# Fitting a helical minibinder to S23 ribosomal protein

A surface that mixes oily and charged side chains poses a chemical problem: a binder has to cover the oily parts without stranding the charges away from water or a partner. This site on the S23 ribosomal protein from Mesotoga is such a surface, with aromatic and aliphatic residues lying among lysines, arginines and glutamates.

Target sequence: MSFGFKNLEVWKVSKSFAKDVYELTSSFTSDEKFGLVAQLRRAAISVMSNIAEGAGRKHKKEFDHFLYLARGSLNEALAQLEISFEFGYLNRDQLDLIEKKAESINRMLWKLSKSLEKSEDR

Starting 73-residue binder: MSEEERKIKEEEEKLIDKYFEELFEAFKELDKEEKKELAEKIKKEVRSAYRSGKLGRSSLILLMDGIDYLLQR

Modelled complex:
């Protein structure tokens, strides 16, 4: 059964994560951060886009593949958030809050992937 | 958070969901030129929602970038 991605809790949280990324990066002020801002924002959009695209797929293997891609994008975003902190664009409190949300997404992606594996054994 | 602020955030989230759902569903069936036309239509609607106060600035930019991202996929 195919259903809308907006009913998935993980998509809702990934949307919130992308909003947080856009809000945080809007206060970056240096031209040197321009490449970092663009890459981080693209990674955040990629997380939610892959979840939504996977949820529209008919087969559980395809859905699971898009969840795998979303996890890769999430890890990319996490690495870039850490770099942003190292360069002083984020303070510790900002980093801790957004990483906590990213870890929640990671847990939900893992659980969803495991549920697809159990039900189809594929 | 006040009741009014909660309602505004809920309406903003509904708009974001509406536009992304419309894009994902329509892009399955549209060719390149039709995708471009839909994207421009939705961008106009998103800008209007921002100007009327229904979307915050970060949500506006997220939606505009998301539309462009989907056009390139």
């Amino acid at each position: 059964m195919s259903f809308g991605f907006k009913n998935l809790e993980v998509w809702k949280v990934s949307k919130s994560f992308a909003k947080d990324v856009y809000e945080l990066t809007s206060s970056f002020t240096s031209d040197e951060k321009f490449g970092l801002v663009a890459q981080l924002r693209r990674a955040a959009i990629s997380v939610m886009s892959n979840i939504a695209e996977g949820a529209g797929r008919k087969h559980k293997k395809e859905f699971d593949h898009f969840l795998y891609l979303a996890r890769g994008s999430l890890n990319e975003a996490l690495a870039q958030l850490e770099i942003s902190f190292e360069f002083g664009y984020l303070n510790r409190d900002q980093l801790d809050l957004i990483e906590k949300k990213a870890e929640s997404i990671n847990r939900m992606l893992w659980k969803l992937s495991k549920s697809l594996e159990k039900s189809e054994d594929r | 958070m006040s009741e009014e602020e909660r309602k505004i955030k809920e309406e903003e989230e509904k708009l974001i969901d509406k536009y992304f759902e419309e894009l994902f569903e329509a892009f399955k069936e549209l060719d390149k030129e039709e995708k471009k036309e839909l994207a421009e239509k939705i961008k106009k609607e998103v800008r209007s929602a921002y100007r009327s106060g229904k979307l915050g600035r970060s949500s506006l930019i997220l939606l505009m970038d998301g539309i462009d991202y989907l056009l390139q996929r």

The binder met the target mainly through its first and third helices. Each round edited the best binder so far, called the parent. All structures and binding outcomes here were computed, and none was checked by experiment.

## Helix 1 and the aromatic contacts

Round 1 changed E to Q at position 21, and predicted binding improved. The glutamate had rested against target F5 and K6, forming a salt bridge with the lysine. Glutamine kept both neighbours without the charge, while binder D17 switched from packing against target W11 to hydrogen bonding with it. The salt bridge was apparently dispensable, and Q21 was carried forward.

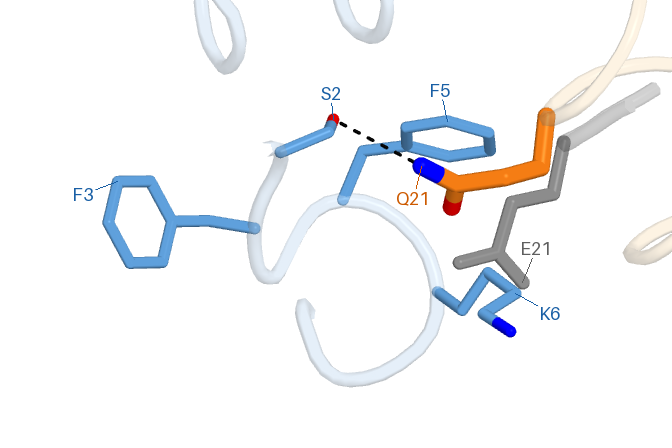
E to Q at position 21 near target F5 and K6, with the old side chain gray, the new one orange and target residues blue. These views use one predicted model apiece and draw its polar contacts as dashes; some don't hold up in repeat predictions, and the text doesn't count them.

Round 2 combined F to M at position 20 with Y to I at position 69. Computationally, this binder compared unfavorably with the parent. Methionine kept target W11 but traded M48 for F5, while isoleucine kept target R42 and I45 but lost S46 and S49. Removing either ring could have been responsible.

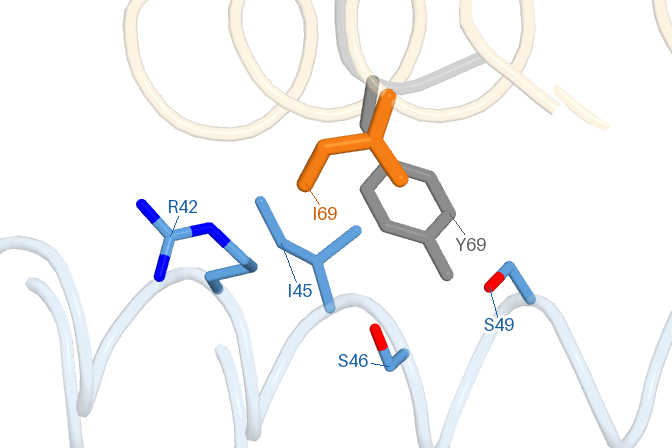
Y to I at position 69, with target R42, I45, S46 and S49.

With F to E at position 24 and E to K at position 25, round 3 produced a far weaker predicted binder. F24 had touched target S49 and A52, and E25 target S2, but the variant could not be placed reliably. A charge may have been a poor substitute for the ring's nonpolar surface.

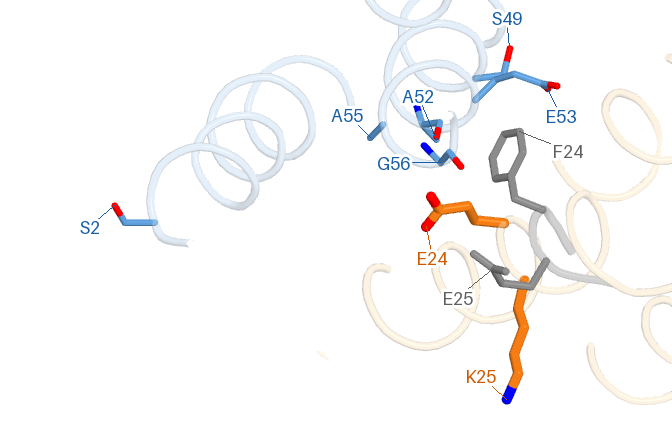
F to E at position 24 and E to K at position 25, with target S2, S49 and A52.

## Helix 3 and the middle of the interface

Round 4 paired D to E at position 65 with R to L at position 73, and modelled binding trailed the parent's by a wide margin. D65 had hydrogen bonded to target Y22, while R73 had bonded to target S49 and formed a salt bridge with E53. No dependable complex emerged to show which edit mattered more.

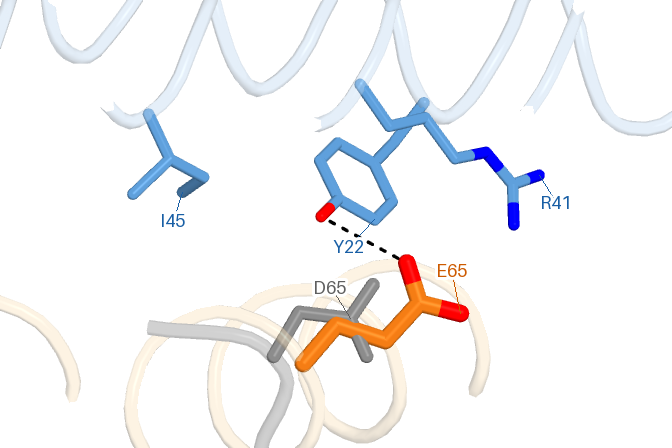
D to E at position 65, with target Y22, R41 and I45.

When round 5 introduced E to A at position 25 and G to I at position 66, predicted binding improved. Position 25 exchanged target S2 for F5. Glycine had only grazed target I45, whereas isoleucine lay against both I45 and M48, plausibly filling a hydrophobic gap. Both edits entered the parent, their separate contributions unknown.

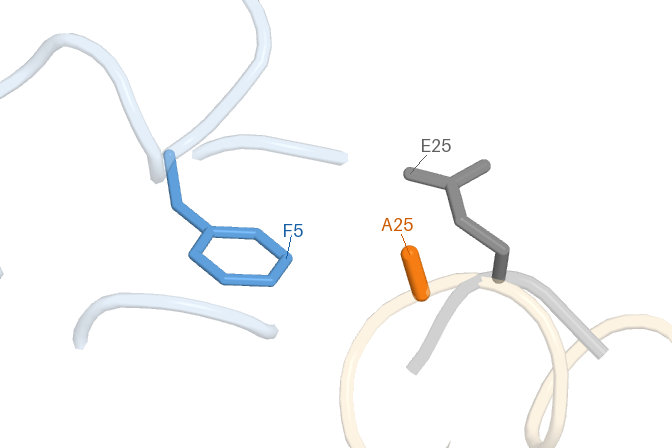
E to A at position 25 near target F5, with the old binder laid onto the new pose.

Round 6 made E to N at position 13 and D to L at position 65, and binding was expected to be much poorer. Salt bridges from position 13 to target K15 and K19 gave way to a hydrogen bond with K15. Leucine could not replace the aspartate's hydrogen bond to target Y22 and hardly reached the ring.

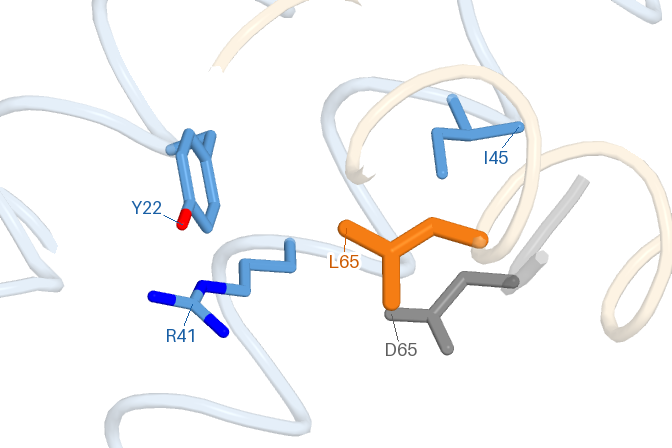
D to L at position 65, with target Y22, R41 and I45.

Round 7 tried Y to I at position 69 alone, which compromised predicted binding. Tyrosine had spanned target R42, I45, S46 and S49, but isoleucine reached only I45. As round 2 had suggested, a short, branched side chain seemed unable to cover this stretch of helix.

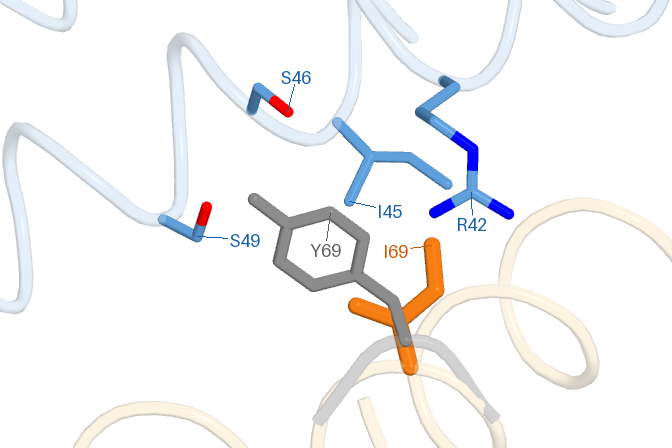
Y to I at position 69, beside target R42, I45, S46 and S49.

## The hydrophobic patch and its edges

In round 8, the binder carrying F to D at position 24 compared very unfavorably with the parent in the computation. The ring had nestled among target F5, W11, M48, S49 and A52. The variant adopted a different pose, with aspartate bonding to target Y22 and R41, which suggested that the original patch could not accommodate a carboxylate.

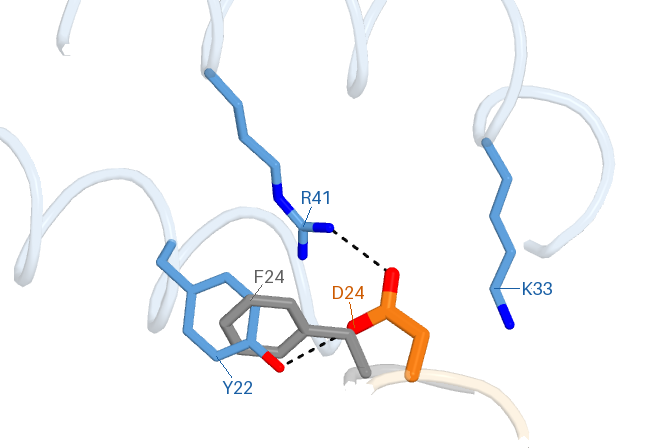
F to D at position 24 with target Y22, K33 and R41, the old binder laid onto the new pose.

Once round 9 introduced F to S at position 24 and I to Q at position 66, the design became a much weaker predicted binder. F24 had covered the patch around target M48, and I66 had touched target I45 and M48. With polar residues at both positions, no convincing arrangement appeared, perhaps for lack of nonpolar surface to bury.

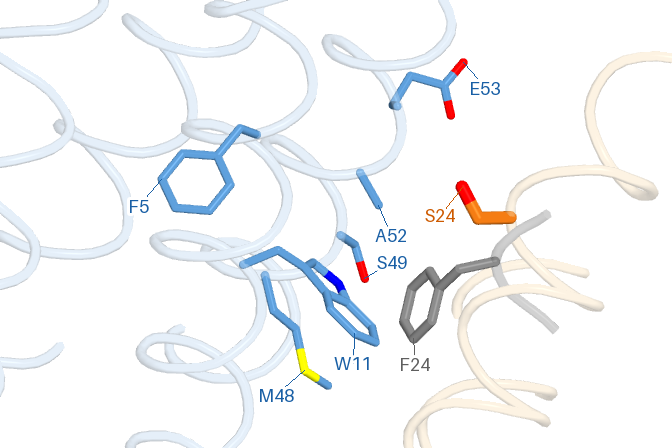
F to S at position 24, with target F5, W11, M48 and A52.

Round 10 joined E to D at position 13 with L to I at position 62, and computed binding fell behind the parent's. The shorter acid lost its salt bridges to target K15 and K19. Isoleucine, which branches nearer the backbone than leucine, kept target Y22 but lost K19.

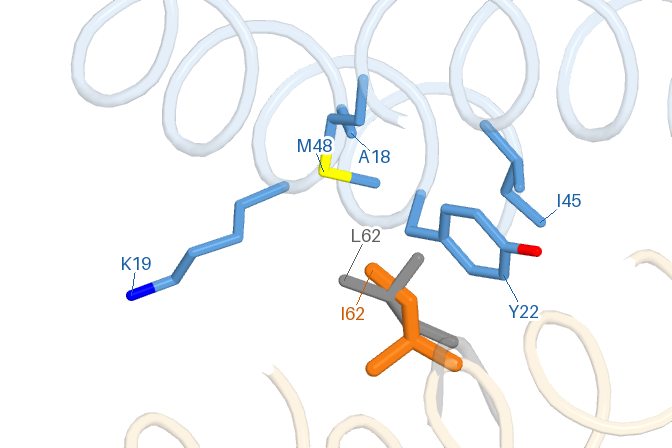
L to I at position 62, with target A18, K19 and Y22.

When round 11 brought in F to S at position 24 and Y to G at position 69, predicted binding weakened sharply. The rings had together covered much of the target helix from R42 to A52. Neither small replacement held a lasting contact, and binder I66 also lost target M48.

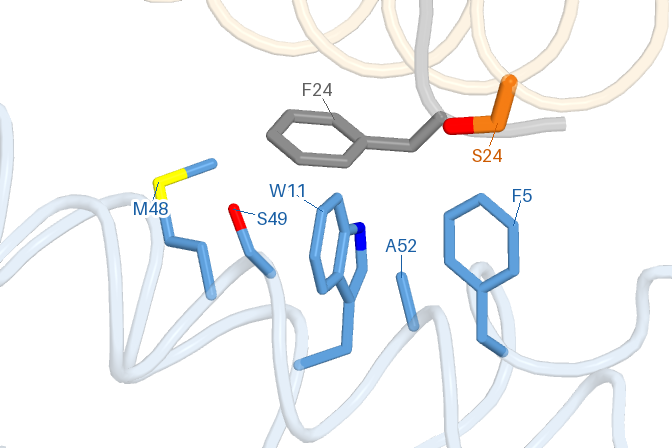
F to S at position 24, beside target F5, W11, M48 and S49.

Round 12 made I to Y at position 16 and K to M at position 28, and the expected binding was far poorer. Both original residues had only brushed the target. Tyrosine now leaned on target K15 and K19, and methionine on target E53. These added contacts did not explain the decline.

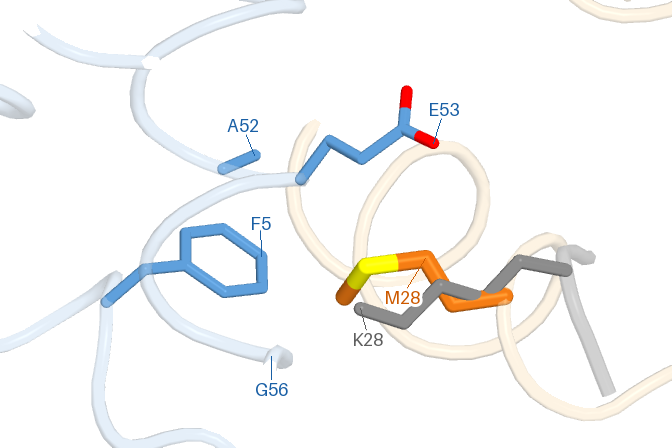
K to M at position 28, with target F5, A52, E53 and G56.

Round 13 changed I to F at position 66, which was predicted to impair binding. Phenylalanine kept target I45 but lost M48, and binder F24 and A25 lost target W11 and F5, respectively. The rigid ring probably fitted this space less well than isoleucine.

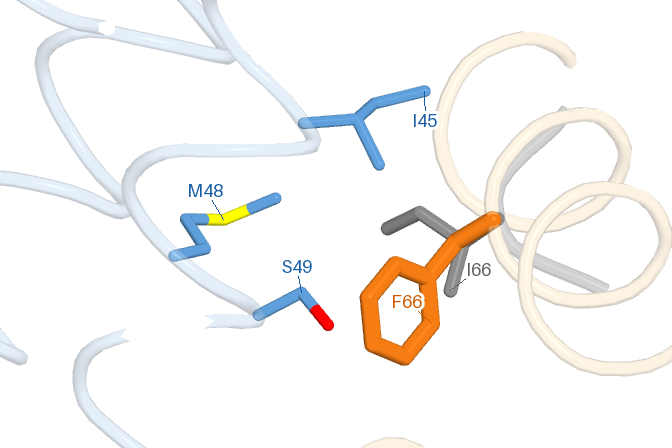
I to F at position 66, with target I45, M48 and S49.

## The target's lysines and their neighbours

Round 14 combined E to D at position 13 with A to K at position 25, and computed binding compared favorably with the parent's. Aspartate kept the salt bridge to target K19 but not K15, and position 25 let go of target F5. Elsewhere, binder E12 gained a salt bridge to target K19, while binder I16 and D17 settled against target K15 and K6, respectively.

Both edits were kept, possibly having helped helix 1 sit better. Each had appeared in a losing pair, in rounds 10 and 3, so a pair's outcome was an unreliable verdict on its members.

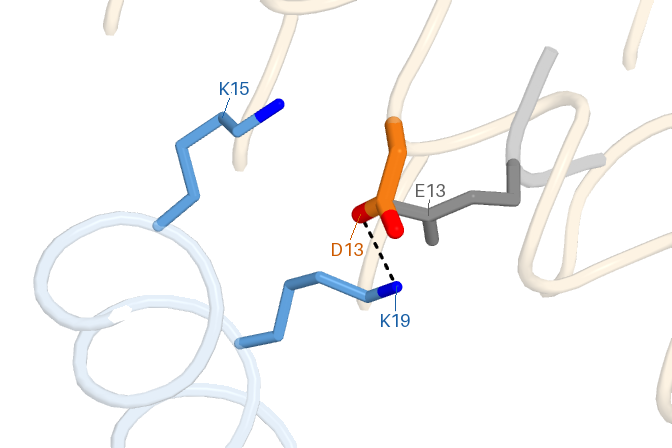
E to D at position 13, with target K15 and K19.

With D to Y at position 17 and F to M at position 24, round 15 gave a far weaker binder in the model. Tyrosine lay against target F5, K6 and W11, but gave up aspartate's hydrogen bond to W11 and salt bridge to K15. Methionine retained the ring's contacts with target A52 and E53. The pose also shifted, making blame hard to assign.

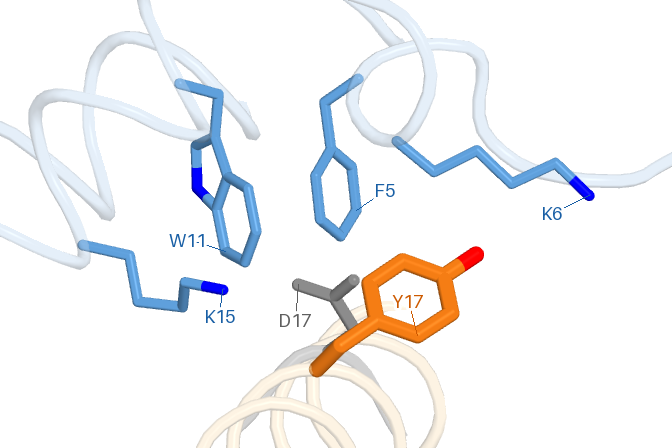
D to Y at position 17, with target F5, K6, W11 and K15.

Round 16 changed L to F at position 23, and predicted binding trailed the parent's. Neither residue touched the target consistently, so the effect was presumably indirect. Contacts changed along both helices, with binder D17 no longer packing against target K15, nor binder L62 against target A18.

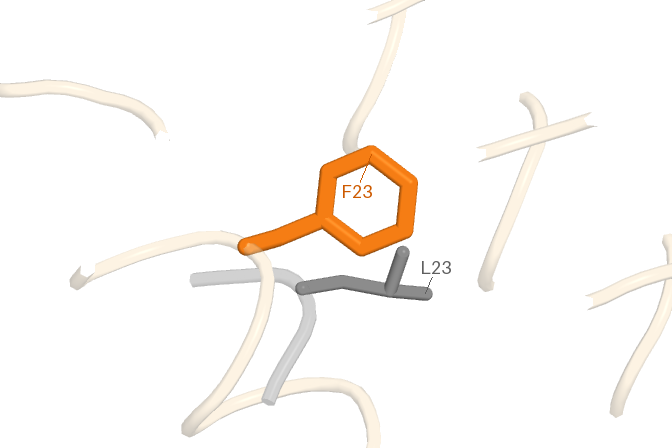
L to F at position 23, with no target residue close enough to draw.

When round 17 introduced D to M at position 13 and F to L at position 20, modelled binding weakened greatly. Methionine touched target K15 and K19 but could not keep the salt bridge to K19. Leucine reached target W11 and K15, abandoning the ring's contacts with target F5, M48, S49 and A52.

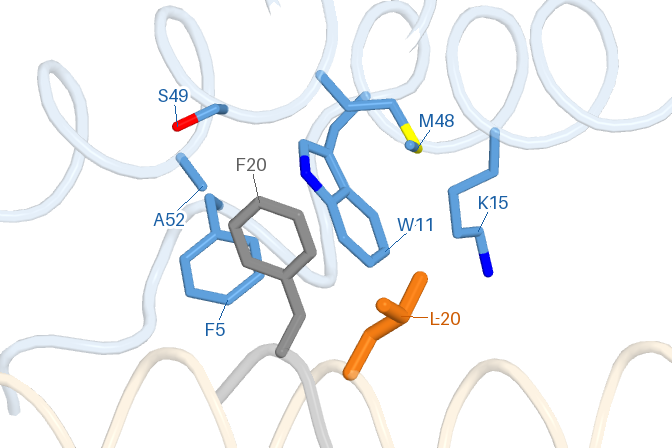
F to L at position 20, with target F5, W11, K15 and M48.

Round 18 made E to L at position 12 and L to I at position 62, and binding was expected to be far poorer. E12 had formed a salt bridge with target K19, and L62 had sat among target A18, K19, Y22 and I45. The variant found no reliable pose. Isoleucine at 62 had again featured in a loss, though never alone.

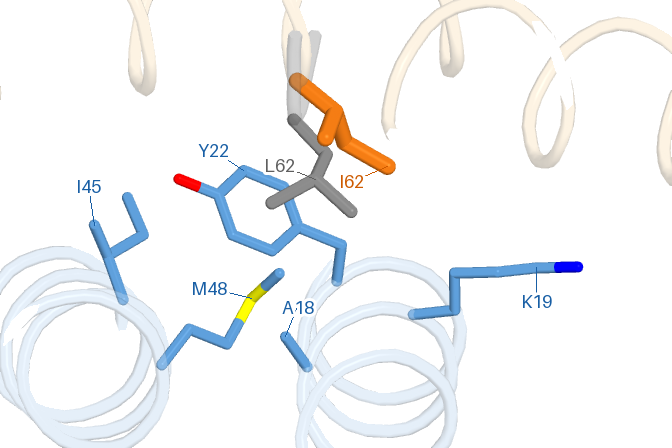
L to I at position 62, beside target A18, K19, Y22 and I45.

## The whole interface

The best design came from round 14 and had a confidently modelled interface, with far better predicted binding than the start. Its net edits were E to D at position 13, E to Q at position 21, E to K at position 25 and G to I at position 66.

Final sequence: MSEEERKIKEEEDKLIDKYFQELFKAFKELDKEEKKELAEKIKKEVRSAYRSGKLGRSSLILLMDIIDYLLQR

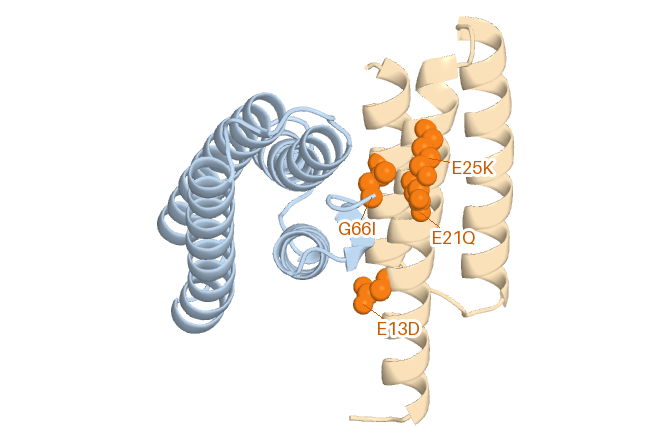
The final complex, with the target pale blue, the binder pale orange and side chains that differ from the start as orange spheres.

The predictions favored a hydrophobic center built from binder F20 against target F5, W11 and M48, binder F24 beside target A52, and binder Y69 along target R42 to S49. Aliphatic side chains completed it, with binder L62 near target A18 and Y22, and binder I66 against target I45 and M48.

Around that center, they favored matched polar partners: acids at binder positions 12, 13 and 17 for target K19 and K15, neutral binder Q21 for target K6, binder D65 for target Y22, and binder R73 for target E53. They argued against a charged or small polar residue at position 24, a short side chain at 69, and phenylalanine at 23 or 66. Swapping the contacting acids for hydrophobic residues also looked worth avoiding, although that evidence came only from paired edits.